# Nanobody changes at the interface with a DUF5615 protein

The target is a DUF5615 domain-containing protein from a Chloroflexota bacterium.

Target sequence: MNIFVDENVPLQIVALLRAEGYQVEYVMRQVEDRIILENAYKQRALLITSDKDFERLVLDERKPTAGILLLRVSRTIPIRDRAKILVDVLKHRKNELQGAFTTLTEAIIDIRRPLP

Starting nanobody (VHH), numbered sequentially along the chain: QVQLQESGGGLVQAGGSLRLSCAVSGSISSIPLMDWYRQAPGKQRELVASLLDDGFTGYADSVKGRFTITRDNAKNTVYLQMNSLKPEDTAVYYCHAEDLRSFRGGVGAQYWGQGTQVTVSS

Modelled complex:
């Protein structure tokens, strides 16, 4: 699984994802959200982000996606525990993430798919 | 421009220890992410250990508790202390740096060393 992570996600999470064996590309702030989304789709990569603006691009504007995971786990939770929640979802819910707009908190996972 | 040079590899018996060094040309304190990767024959390159400029570390499960990544900013060097070595640790070990503050032509500023061979005999 290829993963794009935008710069709004802590670099510590990127390091822990790579330690779990994921191929992770860290996307820098100088790139527009529309271009980030387009590039992730071209590479069939899951985009992990904390930026809500991707919701509009996918659900409202119907831009193509291989999947977006909006990371909303509370910052009061230690970074290693936040990464563990994320890795658990990546391991056990992988097929449900494909092509979906997913919001992940410490308590829930909300998976939405654009209507045909 | 950053250049990385690994040293300290060699042949060691199972249960032994080695310390790898990565000499960095340029200021190591300006690079937010320093890593060690390894590649065994016929396998893909995998992350072994990661060290951020704030001191945060990440380790592959296969090496947790046995390997320790550190840096010495005064010596511009990153180390990998490898203890309790196993034959499955046999690989070429690569030092890696990622400068996340700049892009050139859309290519991330990633730097790789040439690698150092570690061979663990049973």
């Amino acid at each position: 699984m290829n993963i794009f992570v935008d710069e709004n996600v802590p670099l510590q999470i990127v390091a822990l994802l790579r330690a779990e064996g994921y191929q992770v590309e860290y996307v820098m702030r100088q790139v527009e959200d529309r271009i980030i989304l387009e590039n992730a789709y071209k590479q069939r990569a899951l985009l992990i982000t904390s930026d809500k603006d991707f919701e509009r691009l996918v659900l409202d504007e119907r831009k193509p996606t291989a999947g977006i995971l909006l990371l909303r786990v509370s910052r009061t939770i230690p970074i290693r525990d936040r990464a563990k929640i994320l890795v658990d979802v990546l391991k056990h819910r992988k097929n449900e993430l494909q092509g979906a707009f997913t919001t992940l908190t410490e308590a829930i996972i909300d998976i939405r798919r654009p209507l045909p | 421009q950053v250049q990385l040079q690994e040293s300290g590899g060699g042949l060691v018996q199972a249960g032994g220890s080695l310390r790898l060094s990565c000499a960095v040309s340029g200021s190591i304190s300006s690079i937010p992410l320093m890593d060690w990767y390894r590649q065994a024959p016929g396998k893909q390159r995998e992350l072994v250990a990661s060290l951020l400029d704030d001191g945060f570390t990440g380790y592959a499960d296969s090496v947790k508790g046995r390997f320790t990544i550190t840096r010495d900013n005064a010596k511009n060097t990153v180390y990998l202390q490898m203890n309790s070595l196993k034959p499955e640790d046999t690989a070429v070990y690569y030092c890696h740096a990622e400068d996340l503050r700049s892009f050139r032509g859309g290519v991330g500023a990633q730097y790789w060393g040439q690698g150092t061979q570690v061979t663990v005999s049973s």

All structures and binding effects here are computed rather than measured, and they may be mistaken.

## CDR2 and CDR3 around target Leu11

In design 1, L52F, applied to the starting nanobody, is predicted to yield a much looser binder. Leu52 in CDR2 rests against Leu11 and Gln12 on a target helix. With Phe52 the complex cannot be modeled reliably, so the new contacts are unknown, but the ring may be too bulky for this spot.

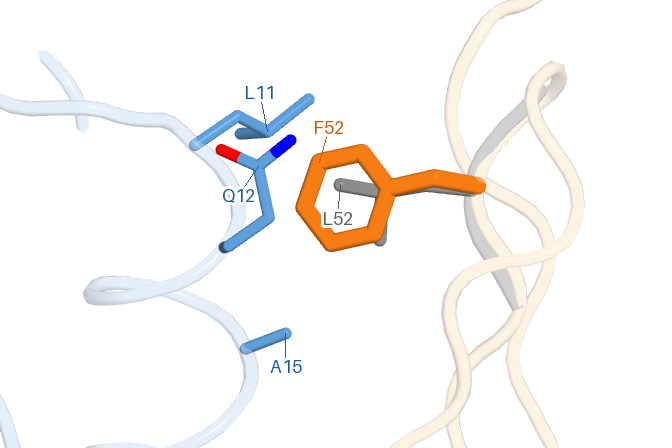
L52F, overlaid on the earlier pose, beside target Leu11, Gln12 and Ala15, with the old side chain gray, the new one orange and target residues blue. Only one of the repeated predictions is pictured each time, with dashes for its possible hydrogen bonds; the discussion ignores those that don't recur across predictions.

The predicted affinity of design 2, carrying L52F, Y59G and L100P, probably sinks far below the running best, still the starting nanobody. Phe52 reaches target Ala15 as well as Leu11 and Gln12, but nearby binder Asp54 loses its hydrogen bond to target Gln12. Position 59 grazes target Ala19 before and after, while Pro100 trades contact with target Met28 for a backbone hydrogen bond to Arg29. Contacts also appear elsewhere, including a hydrogen bond from binder Gln110 to target Glu25, so added contacts need not mean a better design.

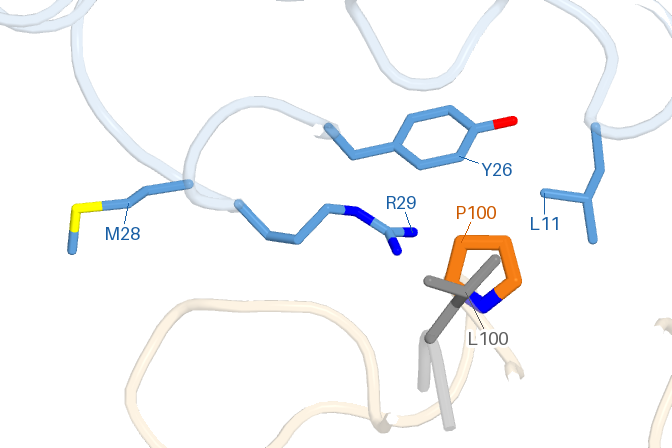
L100P with target Leu11, Tyr26, Met28 and Arg29.

Incorporating L100Y in design 3 is expected to leave affinity about the same. Leu100 in CDR3 lies against target Leu11, Tyr26 and Met28. Tyrosine keeps the first two, leaves Met28 and hydrogen-bonds to target Arg18, plausibly an even exchange of nonpolar for polar contact. The change is not kept.

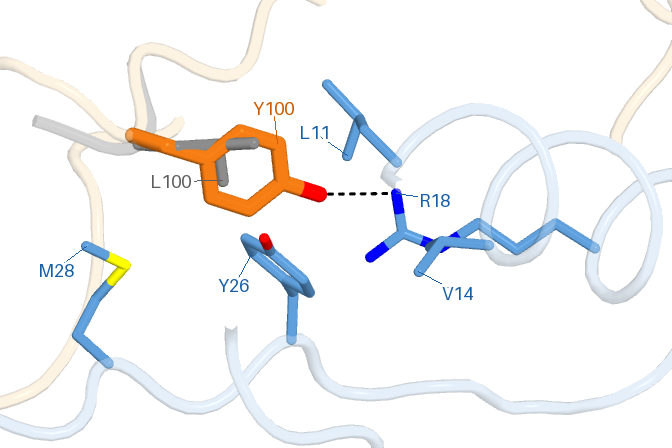
L100Y with target Leu11, Arg18, Tyr26 and Met28.

## Target Arg18 and the neighboring strand

Design 4, with V107I and Q110R, has improved predicted affinity over the running best. Neither original CDR3 residue has a lasting contact with the target. Ile107 now brushes Glu25 on a target strand, and Arg110 forms a salt bridge with that glutamate, although it also approaches the positive target Arg18. The salt bridge is a plausible source of the gain, but neither change is tested alone. Both carry forward in the new running best.

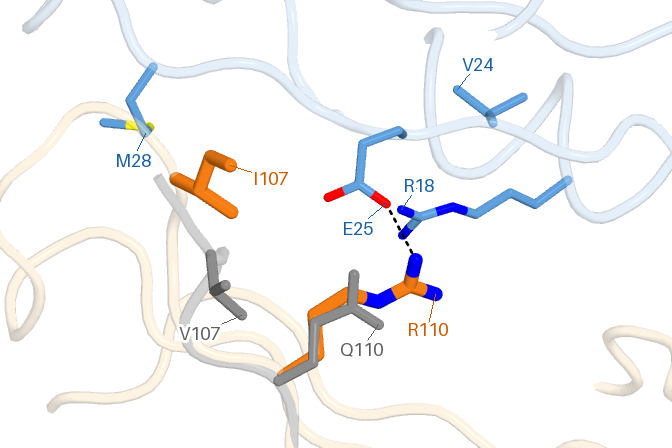
V107I and Q110R near target Arg18 and Glu25, with the earlier binder overlaid on the new pose.

What is modeled in design 5 is T57I with E98I, and the pair appears to impair binding severely. In the running best, Thr57 hydrogen-bonds through its backbone to target Arg80, and Glu98 forms a salt bridge with target Arg18. The variant has no dependable placement on the target. Isoleucine could preserve a backbone bond but not a salt bridge, which makes position 98 the likelier cause.

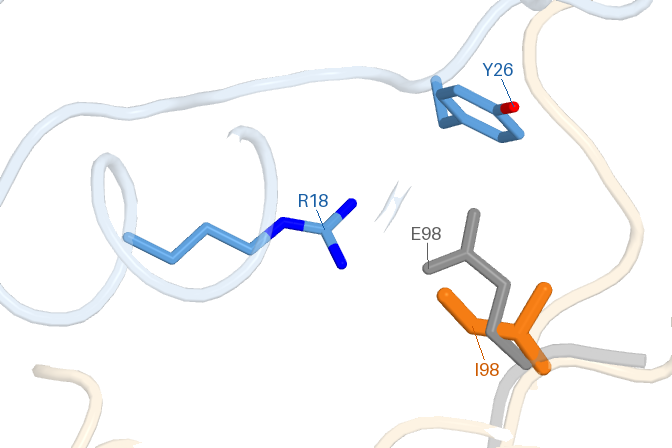
E98I, overlaid on the earlier pose, with target Arg18 and Tyr26.

F56Y and E98F, applied together in design 6, yield a much looser binder in the prediction. Phe56 in CDR2 normally nestles among target Gln12, Leu16, Ile79 and Arg80, where an added hydroxyl may be hard to bury. Phe98 also lacks the charge that pairs with target Arg18. The modeled complex is too uncertain to distinguish these explanations.

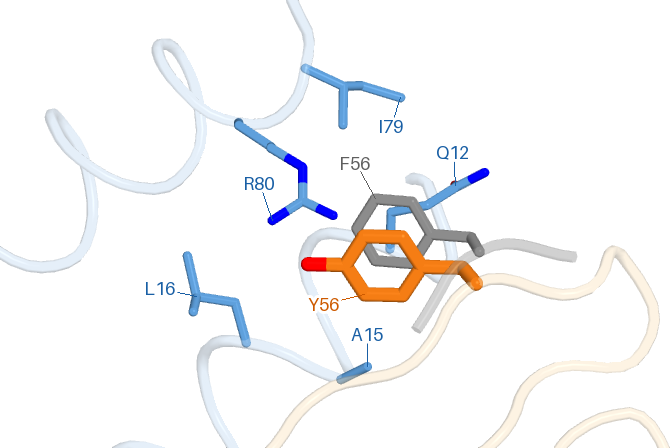
F56Y with target Gln12, Leu16, Ile79 and Arg80.

With G106F and R110E, the computed affinity of design 7 probably falls far below the running best. Gly106 makes a backbone-to-backbone hydrogen bond with target Met28, whereas Phe106 lies against target Val27, Val31 and Asn39. Reversing the charge at position 110 removes the salt bridge to target Glu25 and leaves Glu110 without a steady partner. The new packing apparently cannot repay the lost polar interactions.

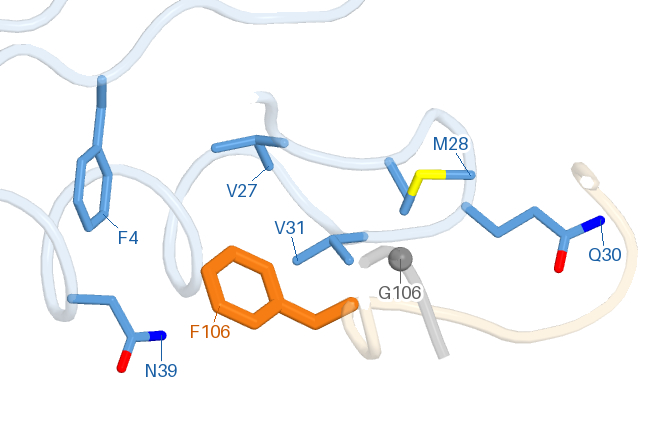
G106F with target Val27, Met28, Val31 and Asn39.

Incorporating L100P alone, in design 8, is not expected to alter affinity appreciably. Proline retains contact with target Leu11 and Tyr26 and gives up Met28, so a compact nonpolar ring seems sufficient here. This points toward the CDR2 changes as the cause of the loss in design 2. Design 4 remains the running best.

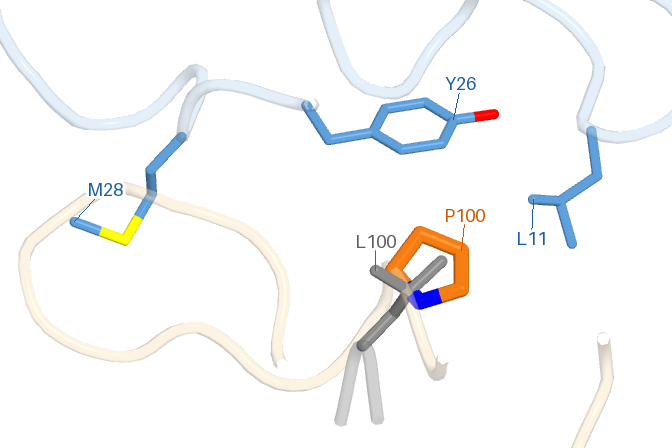
L100P with target Leu11, Tyr26 and Met28.

For E98L, design 9, predicted affinity is diminished versus the running best. Leu98 exchanges the salt bridge with target Arg18 for contact with the ring of target Tyr26. Binder Pro32 also meets target Leu11, and binder Gly108 forms a backbone hydrogen bond with target Tyr26. In this setting, those gains seem not to offset the lost charge pair.

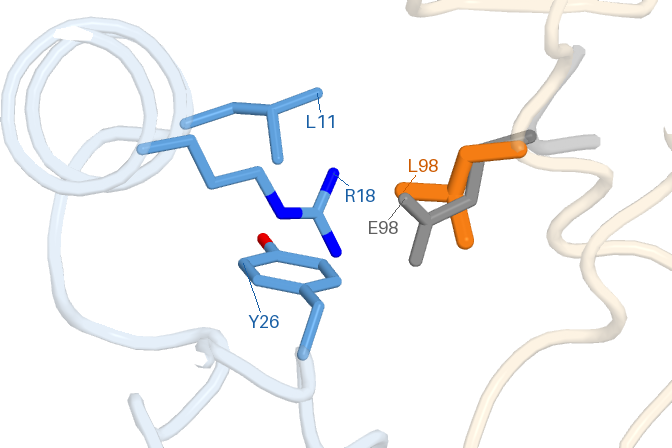
E98L with target Leu11, Arg18 and Tyr26.

## The target helix face and the Met28 loop

Design 10 models L33R with L52F, which appear to weaken binding greatly. Leu33 in CDR1 and Leu52 both contact target Leu11, forming a small hydrophobic cluster. No trustworthy arrangement emerges for the variant. Adding charge and bulk probably disrupts the cluster, but L52F is already damaging alone, so the effect of Arg33 is unresolved.

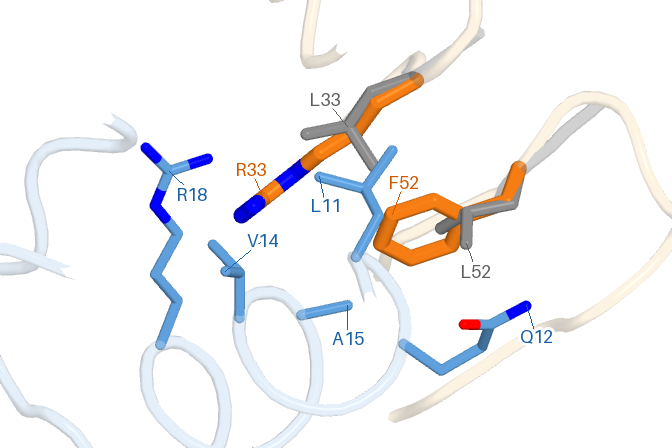
L33R and L52F, overlaid on the earlier pose, with target Leu11, Gln12, Ala15 and Arg18.

In design 11, S50G and I107A are predicted to yield a far looser binder. Gly50 loses the light contact that serine makes with target Ala15, and Ala107 only skims target Glu25 and Tyr26. Binder Arg110, though unchanged, loses its salt bridge to target Glu25. Side chains with little direct contact may therefore matter by holding other residues in position.

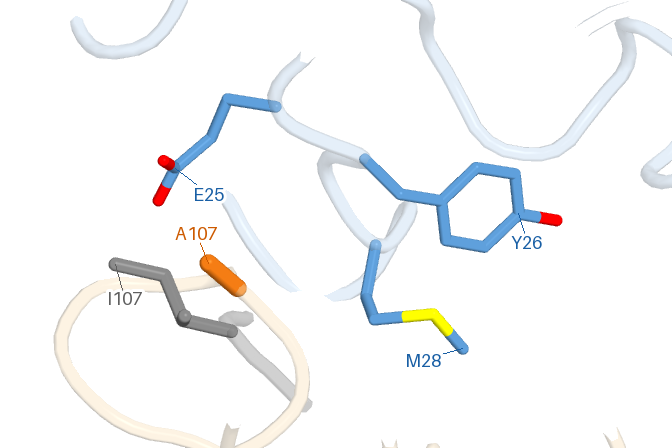
I107A with target Glu25, Tyr26 and Met28.

The modeled affinity of design 12, combining G58A, L100P and G108A, probably rises above the running best. Gly58 hardly reaches target Leu16, whereas the methyl group of Ala58 sits against both Ala15 and Leu16 on the target helix. Pro100 and Ala108 lose touch with target Met28, as does the backbone of binder Gly106, while binder Phe103 gains contact with target Arg29. Because L100P alone is neutral, better filling at position 58 is an attractive explanation, though it is not isolated. All three changes carry forward.

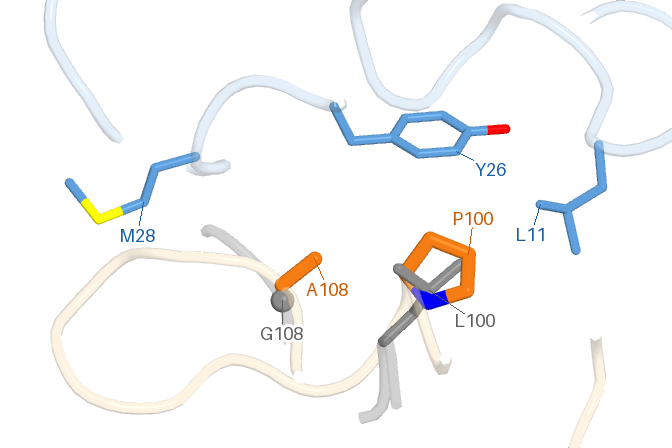
L100P and G108A with target Leu11, Tyr26 and Met28.

Incorporating T57I, R101G and F103Y in design 13 is predicted to leave affinity level with the running best. Ile57 keeps the backbone bond to target Arg80, supporting the suspicion about E98I in design 5. Position 101 has no stable target contact with either residue, and Tyr103 stays on target Met28 while moving from Arg29 to Gln30. CDR3 gains backbone bonds to target Tyr26 and Met28 without evident benefit. None of these changes is kept.

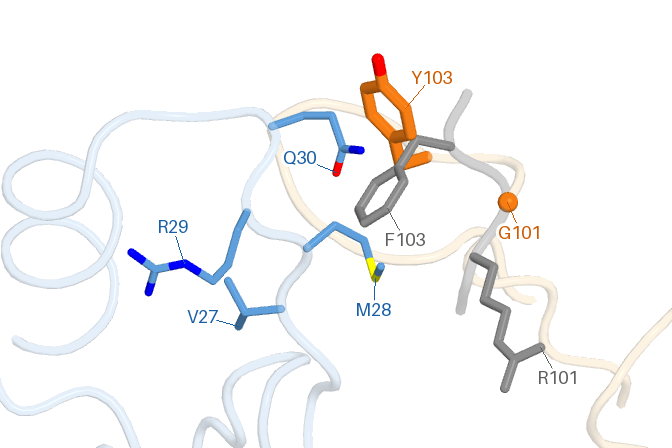
F103Y and R101G with target Val27, Met28, Arg29 and Gln30.

## Target Tyr26 and its surroundings

In design 14, E98L on the design 12 background, predicted affinity is improved over the running best. Leu98 now contacts both Leu11 and Tyr26 of the target, and binder Asp35 takes over the salt bridge to target Arg18. Binder Pro100 shifts from target Leu11 to Met28, and the backbone of binder Gly105 bonds to target Asn39.

The same change is unfavorable in design 9, where Leu98 does not reach target Leu11 and no replacement salt bridge appears. The intervening changes may let leucine settle in while the target's charge stays paired. E98L carries forward.

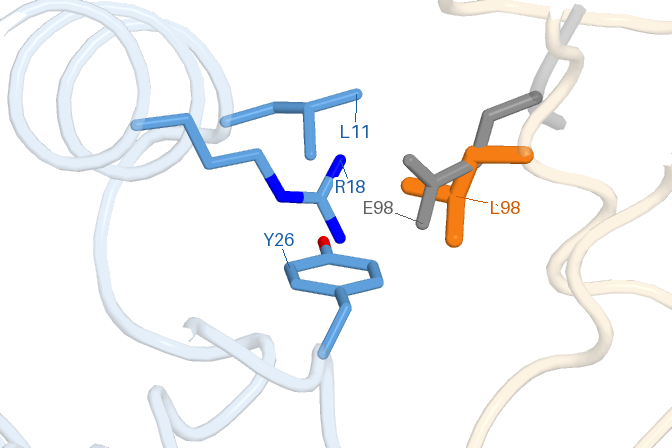
E98L with target Leu11, Arg18 and Tyr26.

What is modeled in design 15 is L98K with G105S, and it appears to impair binding sharply. Lys98 gives up the nonpolar contacts with target Leu11 and Tyr26 and brings a positive charge near target Arg18. Ser105 loses the backbone bond to target Asn39. The nanobody shifts on the target, and its Asp35 salt bridge breaks. Charge repulsion is a likely contributor, although the serine may also matter.

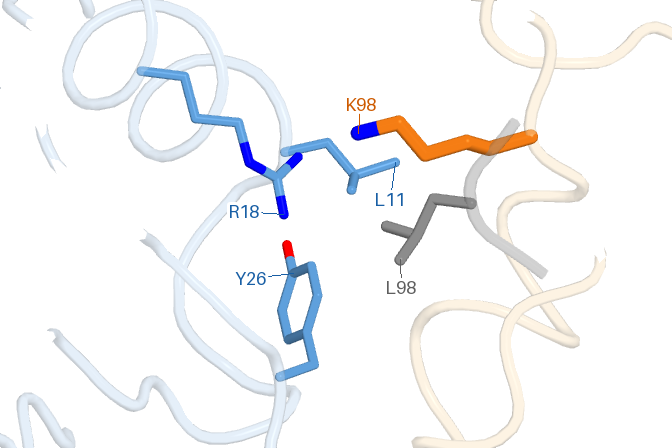
L98K with target Leu11, Arg18 and Tyr26.

L33V, L98F and R110Y, applied in design 16, are expected to yield a looser binder. The shorter Val33 scarcely reaches target Leu11, and Phe98 leaves that residue to lie against target Arg18 and Tyr26. Tyr110 hydrogen-bonds to target Arg18 in place of the salt bridge to Glu25, and binder Asp35 loses its own salt bridge. Both altered hydrophobic fit and lost charge pairing could contribute.

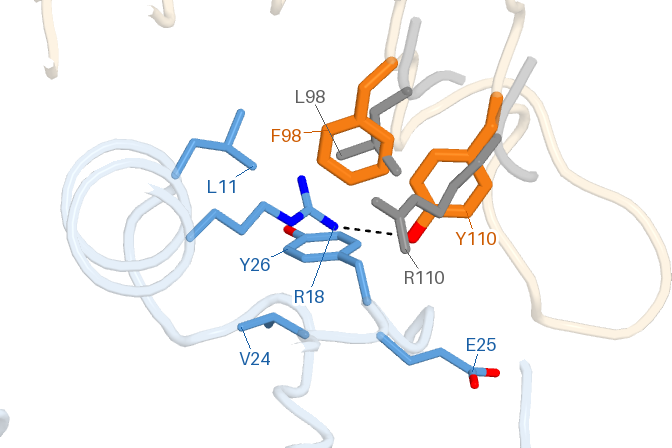
L98F and R110Y with target Leu11, Arg18, Glu25 and Tyr26.

For design 17, with G105S and I107G, predicted affinity probably drops far below the running best. Ile107 by now lies against target Phe4 and Glu25, whereas glycine makes only glancing contact with target Tyr26 and Val27. Ser105 again loses the bond to target Asn39. Binder Asp35, Leu98 and Gly106 also lose their respective contacts with target Arg18, Leu11 and Met28, suggesting that this stretch of CDR3 supports the wider interface.

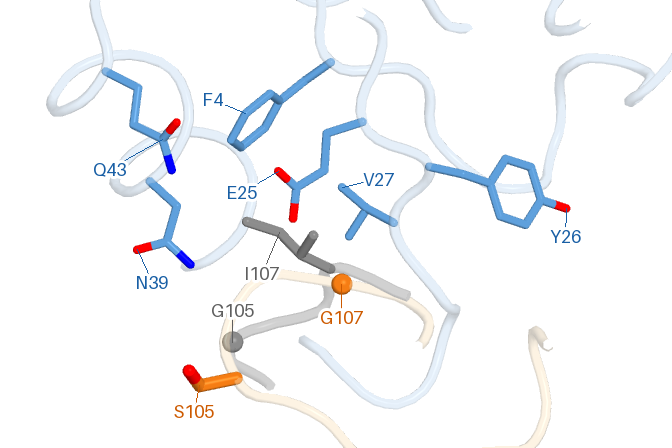
I107G and G105S with target Phe4, Glu25, Tyr26, Val27 and Asn39.

Incorporating L98E and A108S in design 18 is predicted to reduce affinity. Glu98 regains its salt bridge to target Arg18, but that of binder Asp35 disappears, as does the leucine's packing. In the running best, Ala108 contacts target Tyr26 and Met28 and shares a backbone bond with Tyr26, whereas Ser108 merely grazes that tyrosine. The design seems to swap one salt bridge for another while surrendering nonpolar contact.

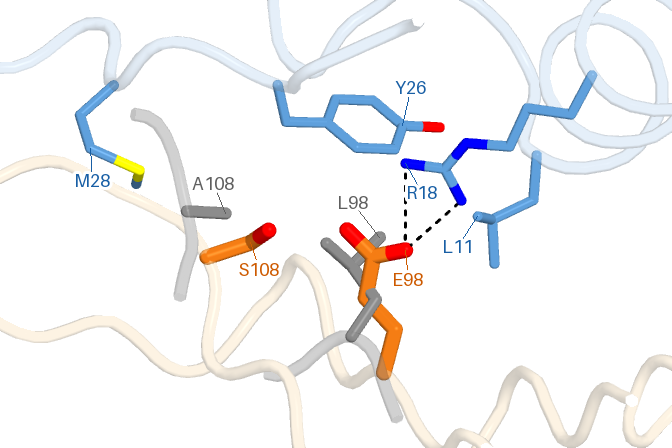
L98E and A108S with target Leu11, Arg18, Tyr26 and Met28.

With F56D and L98I, design 19 has greatly diminished predicted affinity versus the running best. Asp56 keeps contact with target Gln12 but loses Leu16, Ile79 and Arg80, as might be expected when a small charged group replaces an aromatic ring. Ile98 leaves target Leu11 and Tyr26 and only brushes Arg18, and binder Pro100 loses target Tyr26. Isoleucine branches closer to the backbone than leucine and may fit poorly, though its share of the loss is unknown.

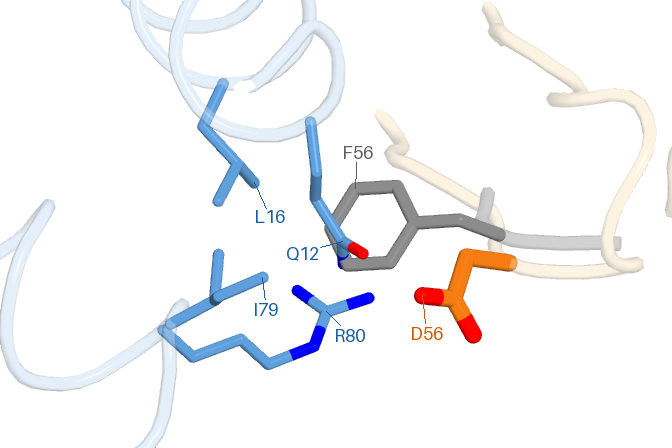
F56D with target Gln12, Leu16, Ile79 and Arg80.

## The interface as a whole

The best design overall is design 14, which carries G58A, E98L, L100P, V107I, G108A and Q110R. It is predicted to bind far better than the starting nanobody, and its interface is modeled with confidence.

Final sequence: QVQLQESGGGLVQAGGSLRLSCAVSGSISSIPLMDWYRQAPGKQRELVASLLDDGFTAYADSVKGRFTITRDNAKNTVYLQMNSLKPEDTAVYYCHALDPRSFRGGIAARYWGQGTQVTVSS

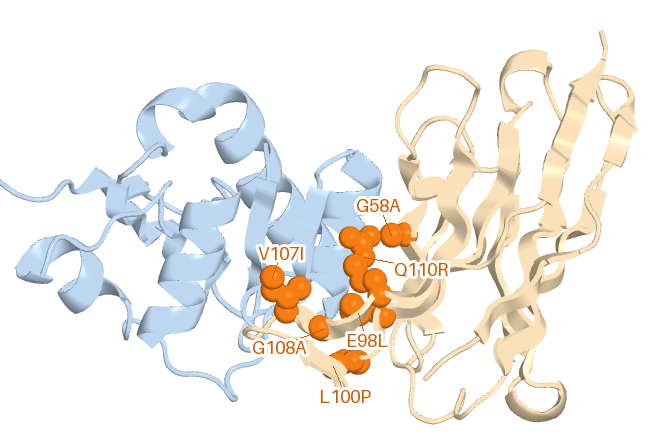
The final complex, with the target pale blue, the binder pale orange and side chains that differ from the start shown as orange spheres.

The predictions favor a binder that covers the target's helix face with closely fitting nonpolar side chains. Binder Leu33 and Leu52 meet target Leu11, Ala58 meets target Ala15 and Leu16, and the Phe56 ring reaches across to target Ile79 and Arg80. Hydrogen bonds from binder Asp54 to target Gln12 and from the backbone of position 57 to target Arg80 accompany this packing.

Along the target's strand and loop, the favored CDR3 has leucine at 98, isoleucine at 107 and small residues at 105, 106 and 108, whose backbones bond to target Asn39, Met28 and Tyr26. Target Glu25 and Arg18 are best given opposite charges, here binder Arg110 and Asp35. Leucine at 98 is favored over glutamate only in the setting where Asp35 takes over that pairing. Binder position 100 accepts leucine, tyrosine or proline, and positions 57, 101 and 103 tolerate the changes tried together there.

The predictions disfavor phenylalanine at binder position 52 most directly. Evidence from combined changes also argues against replacing Leu33, Phe56 or Arg110, placing lysine, isoleucine or phenylalanine at 98, shortening Ile107, or enlarging Gly105 or Gly106.